Researcher: The target is a caspase recruitment domain-containing protein from stony corals (Scleractinia), possibly just one domain of it: MDREERDLISENITQLVEDVIPVDMLPYLPCLTKSDKEKIKCEETNHGSMRAAQELIDRLFRRRNSFRQFIEALCETGCRHLAEQLCPLQFHEGNEQENVIRDERDDRTQGMIVADFSTQIALDDVNQA

The starting binder is an antibody Fv: VH: QVQLQQSGAELVKPGASVKLSCKASGYTFTSLNMHWVKQRPGQGLEWIGEINPFFDKANYNQIFEGKATLTVDKSSTTAYLQLSSLTSEDSAVYYCAREDDADGGMEYWGQGTSVTVSS VL: DIVMTQSPSSLTVTAGEKVTMTCKSSQSLYDENDEDVYLTWYQQIPGQPPKLLIYWASTRGSGVPDRFTGSGSGTDFTLTISSVQAEDLAVYYCQNYYNDVLTFGVGTKLELK

Predicted starting complex, target first:
Amino acid sequence: MDREERDLISENITQLVEDVIPVDMLPYLPCLTKSDKEKIKCEETNHGSMRAAQELIDRLFRRRNSFRQFIEALCETGCRHLAEQLCPLQFHEGNEQENVIRDERDDRTQGMIVADFSTQIALDDVNQA
Amino acid sequence: QVQLQQSGAELVKPGASVKLSCKASGYTFTSLNMHWVKQRPGQGLEWIGEINPFFDKANYNQIFEGKATLTVDKSSTTAYLQLSSLTSEDSAVYYCAREDDADGGMEYWGQGTSVTVSS
Amino acid sequence: DIVMTQSPSSLTVTAGEKVTMTCKSSQSLYDENDEDVYLTWYQQIPGQPPKLLIYWASTRGSGVPDRFTGSGSGTDFTLTISSVQAEDLAVYYCQNYYNDVLTFGVGTKLELK
Repeated sequence: MDREERDLISENITQLVEDVIPVDMLPYLPCLTKSDKEKIKCEETNHGSMRAAQELIDRLFRRRNSFRQFIEALCETGCRHLAEQLCPLQFHEGNEQENVIRDERDDRTQGMIVADFSTQIALDDVNQA
Repeated sequence: QVQLQQSGAELVKPGASVKLSCKASGYTFTSLNMHWVKQRPGQGLEWIGEINPFFDKANYNQIFEGKATLTVDKSSTTAYLQLSSLTSEDSAVYYCAREDDADGGMEYWGQGTSVTVSS
Repeated sequence: DIVMTQSPSSLTVTAGEKVTMTCKSSQSLYDENDEDVYLTWYQQIPGQPPKLLIYWASTRGSGVPDRFTGSGSGTDFTLTISSVQAEDLAVYYCQNYYNDVLTFGVGTKLELK
């Protein structure tokens, strides 16, 4: 994850740690290794969701292509409001042409940045082997 | 299916600039970085840099700073490499390559664009 | 920058022989607390773009035959071809895929007798 992306997460770290659903996000995060995912699951089991969220973010910081996957995972796990907070310009209506079709009342839904989920899910399955 | 279609061969004079294109299709253009790689005739591979099309942000190998400029056009799903102040050292094949989504490497490659700098 | 050193510079072998080539990085591509190793191998057949061969030091790319095996840890990596075929005539590059500057090795050229 590059410095600008890490800064965006760090500026919002308190709310992210409180609100994310780390174990539910893992299928959308092919950049994380099998070892990363096991450690995150262990933290949730042993120390709860906030500690698992801290472990998730630490692991994401170590991966090159993690920020866009994290944004996509937020949208897929009911945390679209956090994705919009992290990158509000990318969720503006001017950016909708890169994503699925929606009406104006649904412009805050999962269609905008997540068009690639099928490709990322398939690669995640290969990497978990 | 993922495709990277690069622009045609360039014959240019020393001191000029050239702008190479890489048209991407078959995936969401903003989801993955585009990389650029230089290969001089009979030589190895040199990593020029990468661009994040989501933020329009480039990261360069420092030996190409001031020489190379990476940009994207999201509406045409096209990545660009601009080379400035051309010398004979810039005569090479230039590849665009898309990274994989698991930090494994550059999974898909364009066919390459030959640049020849000749006086 | 991480310097990638490949050896040998070239190999000449008979079809069906086992081939091993090495790649060394000037810095570890492995965190001691992680099991992740960010070394990538590419195959470049003459006149073609490079093809991703091995990633994460030992995982085969899509469609890569079982005769290609990557191994190694930290700074020392090997690519092995268990039984060389005629279509394996290429230059093989290792790449650091770990930090902000993704440096290549100079390559190992594989030739058949």

Where does it sit?

Modeller: Every structure and binding effect here is inferred by computation, not observed. Numbering runs sequentially along each chain. HC and LC mark the binder's heavy and light chains, and unmarked residues are the target's.

The site is rich in arginine, with R59, R62 and R68 in helices and R63 and R64 in a loop. LC CDR1 faces R59, R62 and R63, both chains meet R64, and the HC loops gather around R68, reaching acidic E4 and E5.

Researcher: The first trial is HC F54→Y/HC D101→E/LC D31→Y. HC F54 packs against R68, C87 and Q90, HC D101 touches P30 and makes a backbone hydrogen bond to Q69, and LC D31 forms a salt bridge with R62. Is the predicted effect on affinity positive, negative or null?

Modeller: Positive, and large. HC Y54 keeps the same partners, HC E101 keeps the Q69 bond, and LC Y31 lies against R62. The pose shifts: HC E99 switches from R68 to R64, HC A102 meets P30, and LC E32 gains a backbone bond to R62. This rearrangement may explain the gain, though no single mutation can be credited. All three enter the baseline, the best design so far.

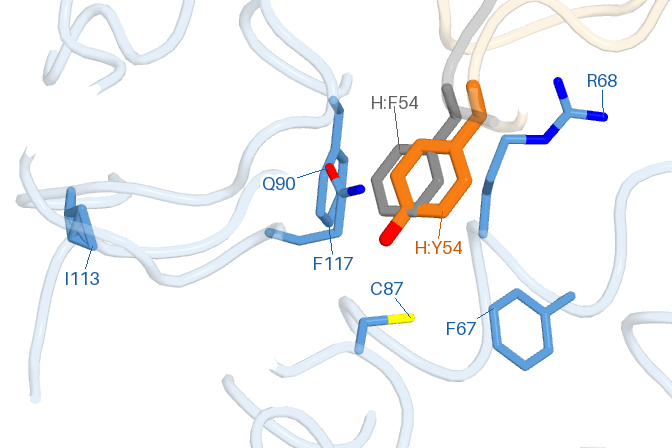
HC F54→Y near R68, C87 and Q90, with the old side chain gray, the new one orange and target residues blue. Only one of the repeated predictions is pictured each time, with dashes for its possible hydrogen bonds; the description keeps to bonds found in a majority of the models.

Researcher: Next is HC N33→L/LC Y38→R. HC N33 hydrogen-bonds to R68, while LC Y38 packs against R63 and R64 and bonds to the R64 backbone. Is the modelled binding weaker or stronger?

Modeller: Much weaker, so the baseline stands. HC L33 contacts R64 and N65 instead of R68, and LC R38 puts a positive charge beside R64. Repulsion and lost hydrogen bonds probably both contribute.

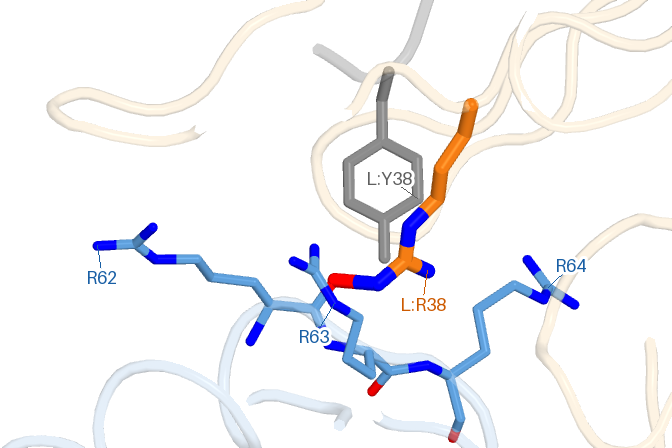
LC Y38→R with R62, R63 and R64.

Researcher: In HC T28→L/HC E99→N, the threonine has no stable contact, while the glutamate pairs with R64 and bonds to N65. Is this variant expected to hold on more tightly?

Modeller: Seemingly not; its predicted grip loosens greatly. HC L28 only grazes the target, HC N99 hardly reaches R64 or N65, and HC E50 also loses its R64 salt bridge. Removing a charge partner of R64 is the likelier cause.

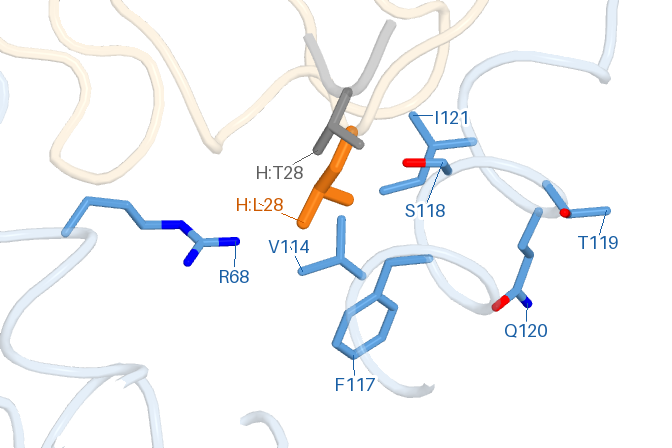
HC T28→L near R68, V114 and S118.

Researcher: HC T28→Y/LC D34→Y changes that threonine again, along with an aspartate that bridges R59, R62 and R63, close to the target's D36. Does computed affinity rise or fall against the baseline?

Modeller: It falls steeply. HC Y28 finds I101, D116 and T119, but LC Y34 has no lasting contact, and several HC bonds to R68 disappear. The new packing apparently cannot replace an acid set among arginines.

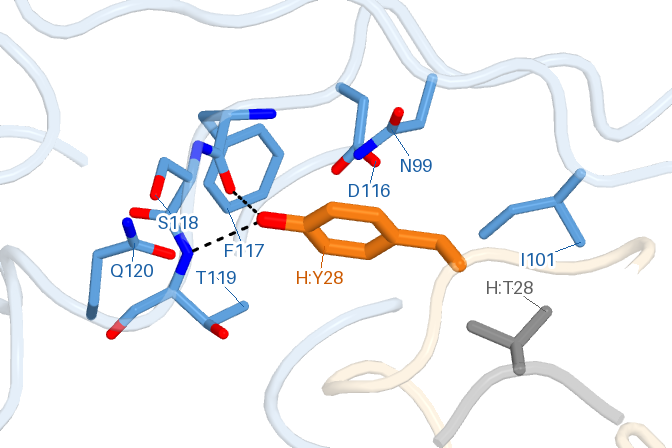
HC T28→Y near I101, D116 and T119.

Researcher: HC T30→R/HC Y54→R replaces a residue whose backbone bonds to R68 and a ring resting on R68, C87 and Q90. Does that make a better predicted binder?

Modeller: No, it is about the same, and the baseline stays. HC R30 makes no persistent contact, and HC R54 packs against and bonds to Q90. HC N33 and HC N52 release R68, but HC E101 gains a salt bridge to it, perhaps compensating.

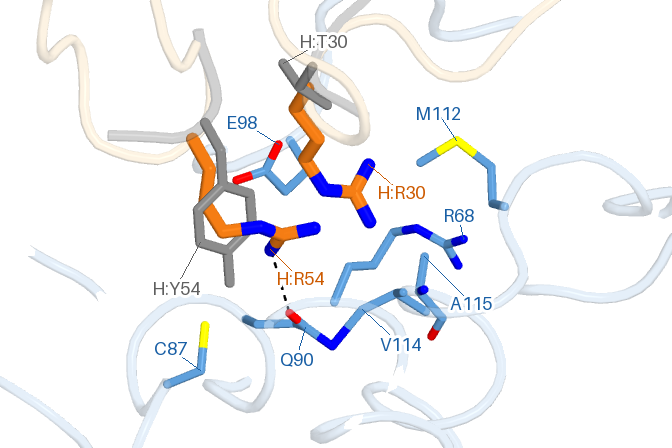
HC Y54→R/HC T30→R with R68, C87 and Q90.

Researcher: Now HC N52→D/LC N33→G/LC D36→V. HC N52 bonds to E5 and R68, and the LC N33 backbone to K39 and R59. LC D36 bonds to T33 and pairs with R63, near the target's own D36. Which way does predicted affinity move?

Modeller: Far down. The binder shifts so that HC D52 pairs with R59 and R62, while LC G33 merely brushes P27 and LC V36 has no stable partner. Losing the LC CDR1 attachments may be what displaces it.

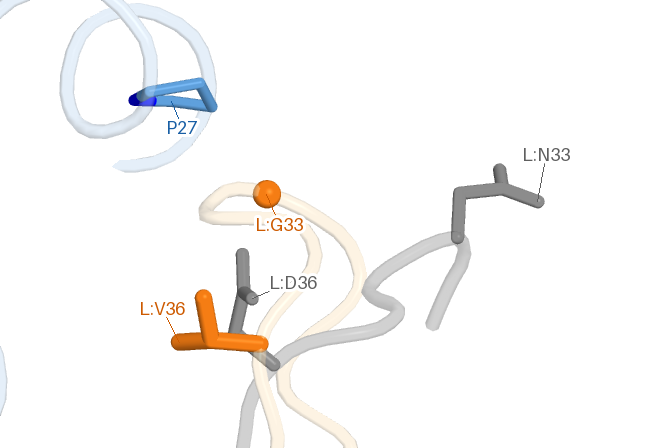
LC D36→V/LC N33→G near P27, with the old binder overlaid on the new pose.

Researcher: HC S31→K/HC N52→D repeats that aspartate and replaces a serine whose backbone bonds to R68. Weaker or stronger, in the model?

Modeller: Stronger, and both mutations join the baseline. HC K31 keeps the backbone bond and adds a salt bridge to E72. HC D52 pairs with R68, despite lying near E5, and HC K57 picks up D2. Matching charges plausibly explains the gain, though the mutations' shares are unknown. HC D52 is evidently acceptable here, with LC CDR1 unchanged.

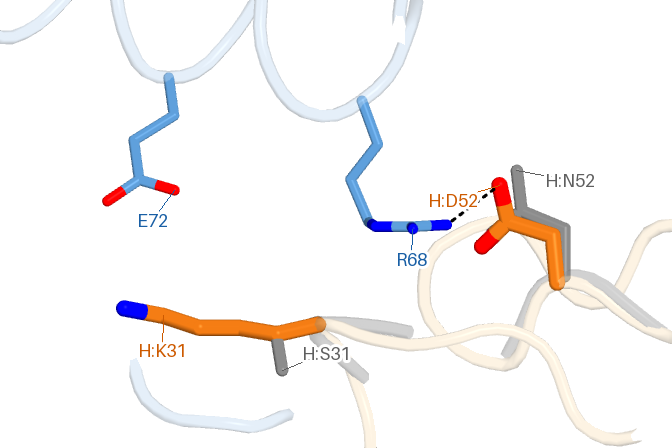
HC S31→K/HC N52→D with R68 and E72, the old binder overlaid on the new pose.

Researcher: Take HC T28→G/HC Y54→M/LC N33→S. HC T28 now grazes E104, HC Y54 packs on R68 and Q90, and LC N33 has its backbone bonds to K39 and R59. Is a tighter hold predicted?

Modeller: Seemingly not; the modelled grip loosens. HC G28 stays marginal and LC S33 preserves the backbone bonds. HC M54 retains R68 but loses Q90, which may matter, although packing on R64 and S35 also slips.

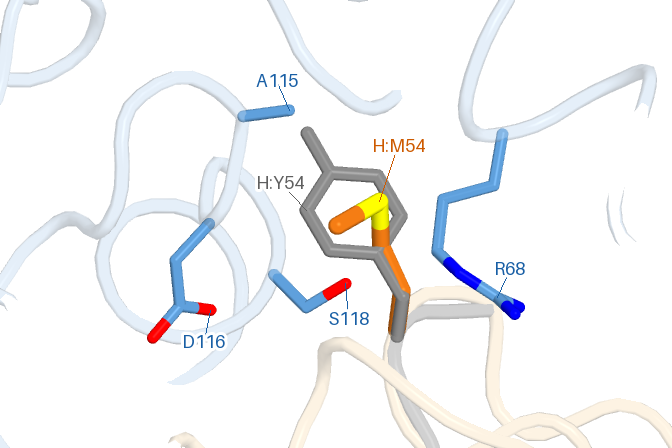
HC Y54→M near R68, with the old binder overlaid on the new pose.

Researcher: HC K31→T/LC Y38→W replaces the lysine paired with E72 and the tyrosine against R63 and R64. Is affinity expected to be gained or lost?

Modeller: Lost, by a wide margin. HC T31 keeps only the backbone bond to R68. LC W38 packs on R64 without tyrosine's hydrogen bond, and LC D36 loses R63. A larger ring may fit poorly, but the missing E72 bridge could count too.

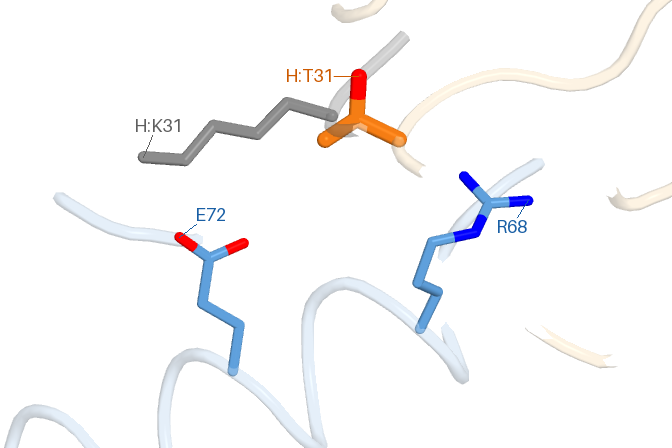
HC K31→T with R68 and E72.

Researcher: HC Y54→W/LC Y31→D enlarges the ring against R68 and Q90 and swaps the one against R62 for the original aspartate. Is the predicted binder better?

Modeller: No, far worse. No reliable pose emerges, so contacts cannot explain it. Tryptophan may be too bulky, or R62 may be better served by tyrosine.

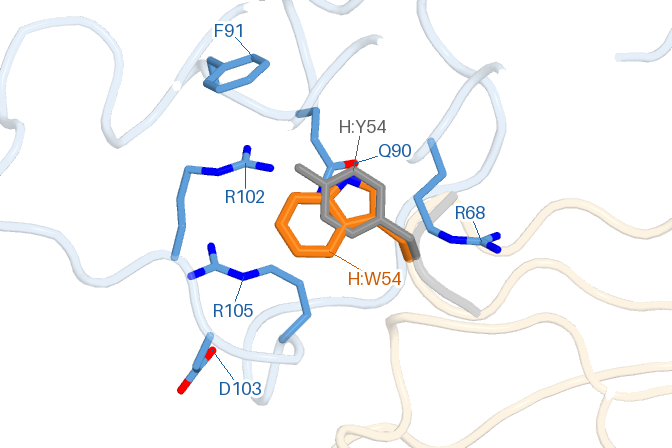
HC Y54→W near R68 and Q90, with the variant overlaid on the baseline pose.

Researcher: Consider HC T30→H/HC K57→N/HC E101→Y. HC T30 skims R68 and D103, HC K57 bridges D2 and E4, and HC E101 touches P30 and bonds to Q69 through its backbone. Is the computed effect on affinity positive, negative or null?

Modeller: Strongly negative. The binder's placement is too uncertain to read contacts from. Removing the lysine that serves an acidic patch is one possible cause.

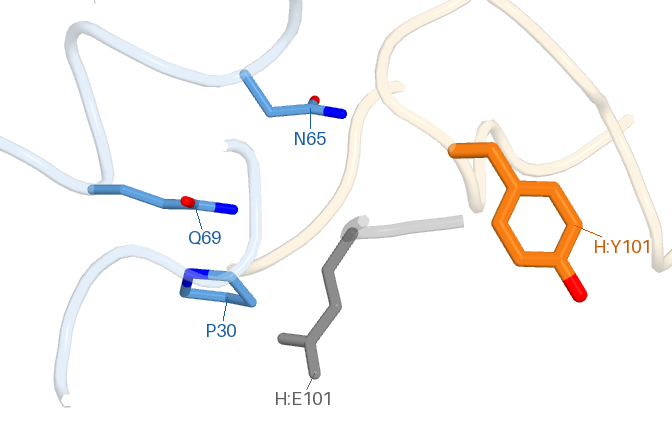
HC E101→Y near P30, N65 and Q69, with the variant overlaid on the baseline pose.

Researcher: HC E101→L/LC Y97→E changes the same glutamate, plus a tyrosine packed on R64. Is predicted binding weaker or stronger?

Modeller: Weaker. HC L101 keeps the Q69 bond, and LC E97 adds a salt bridge to R64. However, HC L101 and HC A102 are both off P30, HC D100 loses N65, and LC D100 loses R6. The new charge pair seems not to cover those losses.

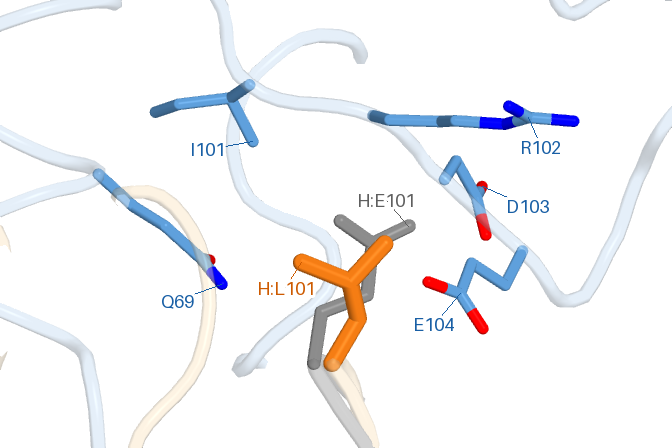
HC E101→L near Q69, with the old binder overlaid on the new pose.

Researcher: LC D34→G/LC Y38→R alters the acid bridging R59, R62 and R63 and the ring against R63 and R64. Does the model suggest a firmer hold?

Modeller: Seemingly not; the predicted grip is much looser. LC G34 makes no stable contact, and LC R38 sits near R63. Removing negative charge while adding positive charge probably suits this basic patch badly.

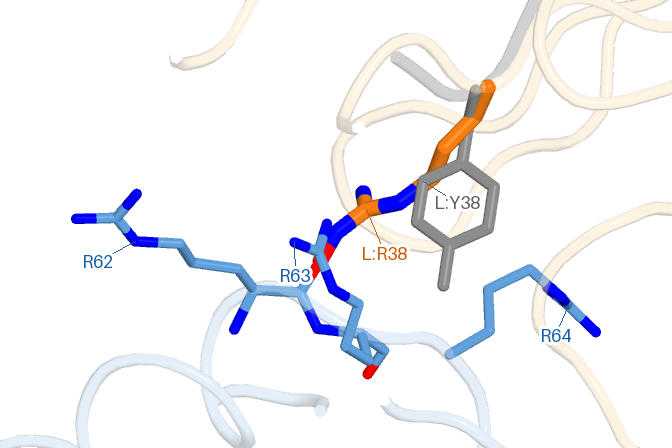
LC Y38→R beside R62, R63 and R64.

Researcher: In HC T28→A/HC F55→Q/LC D34→V, the threonine grazes E104, the phenylalanine packs against F67, R68 and C87, and the aspartate has its arginine partners. Does predicted affinity go up or down?

Modeller: Sharply down. HC A28 and LC V34 have no lasting contacts, and HC Q55 trades its packing for a hydrogen bond to E5. The lost salt bridges and the lost hydrophobic contact are both plausible causes.

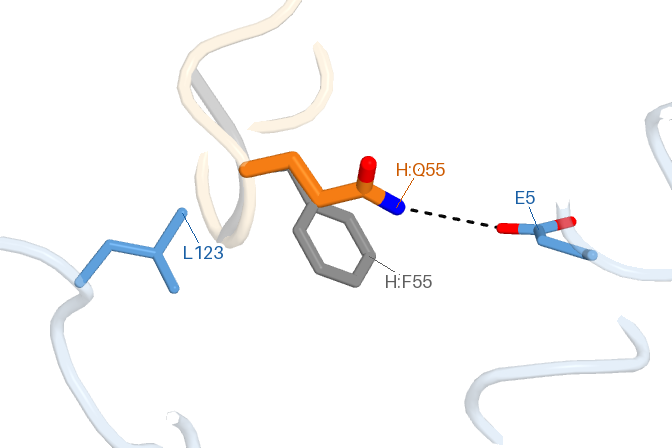
HC F55→Q near E5, with the old binder overlaid on the new pose.

Researcher: HC L32→F/HC F55→H/LC Y97→V changes a leucine just brushing R68, that same phenylalanine, and the tyrosine on R64. Should we expect a better binder?

Modeller: No, a much worse one is predicted. Without a trustworthy pose the cause stays open, though a more polar side chain beside F67 and a smaller one beside R64 could each hurt.

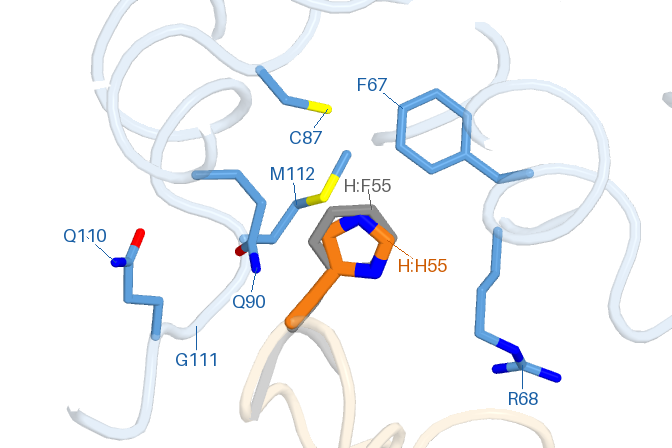
HC F55→H near F67, R68 and C87, with the variant overlaid on the baseline pose.

Researcher: HC T30→N/HC Y54→F/HC F55→L alters the threonine skimming R68 and the neighbouring rings that cover F67, R68, C87 and Q90. What is the predicted effect on affinity?

Modeller: Essentially null, so the baseline holds. HC N30 remains peripheral, HC F54 packs on R68, I71, C87 and Q90, and HC L55 on F67 and Q90. The patch stays covered, suggesting that leucine can do the job here and that the tyrosine hydroxyl is dispensable.

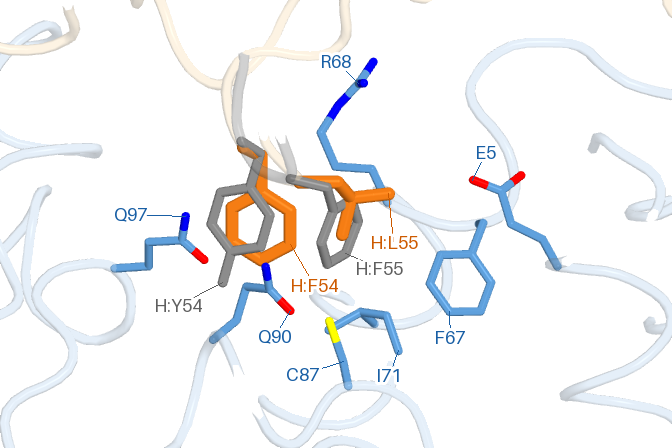
HC Y54→F/HC F55→L with F67, R68, I71, C87 and Q90, the old binder overlaid on the new pose.

Researcher: HC D100→N/LC Y38→Q replaces an aspartate whose backbone bonds to N65 and the tyrosine against R63 and R64. Weaker or stronger, as modelled?

Modeller: Weaker. HC N100 hardly touches N65, LC Q38 only skims R62, and CDR3 of the HC loses packing on R64 and P30. Glutamine brings no repelling charge, so the missing ring may itself matter, though the aspartate's loss could too.

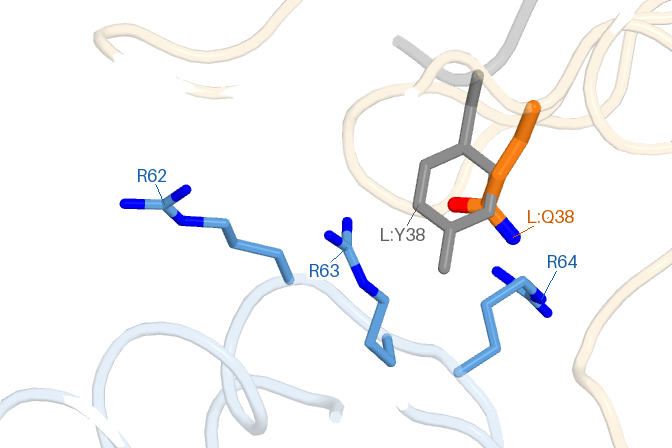
LC Y38→Q with R62, R63 and R64.

Researcher: Which design is best overall?

Modeller: The baseline carrying HC S31→K/HC N52→D/HC F54→Y/HC D101→E/LC D31→Y. It has a confidently modelled interface and is predicted to bind far better than the start.

Its sequence is: VH: QVQLQQSGAELVKPGASVKLSCKASGYTFTKLNMHWVKQRPGQGLEWIGEIDPYFDKANYNQIFEGKATLTVDKSSTTAYLQLSSLTSEDSAVYYCAREDEADGGMEYWGQGTSVTVSS VL: DIVMTQSPSSLTVTAGEKVTMTCKSSQSLYYENDEDVYLTWYQQIPGQPPKLLIYWASTRGSGVPDRFTGSGSGTDFTLTISSVQAEDLAVYYCQNYYNDVLTFGVGTKLELK

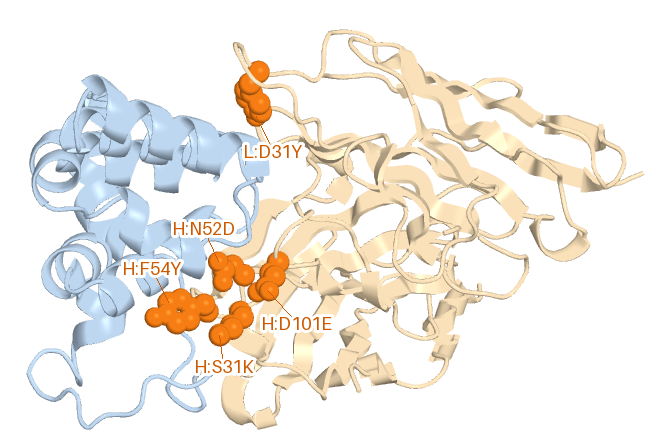
The final complex, with the target pale blue, the binder pale orange and side chains that differ from the start as orange spheres.

Researcher: What does this target want from a binder?

Modeller: Mutations always come in groups here, so each position's role is an inference. The predictions favor acids facing the arginines: LC D34 among R59, R62 and R63, LC D36 at R63, HC E50 and HC E99 at R64, and HC D52 at R68. Lysines suit the acidic edges, with HC K31 at E72 and HC K57 at D2 and E4.

They also favor tyrosines against the arginines, at LC Y31, LC Y97 and especially LC Y38, where every replacement tried belongs to a weaker predicted binder. Beside F67, HC position 55 seems to need a hydrophobic residue, phenylalanine or leucine. HC position 54 is more permissive, with tyrosine, phenylalanine or arginine reaching Q90.

The predictions argue against stripping acids from LC CDR1 or HC CDR3, putting positive charge at LC position 38, or making HC position 55 polar. An added contact is no reason to accept a mutation if those around R64, N65 and P30 give way.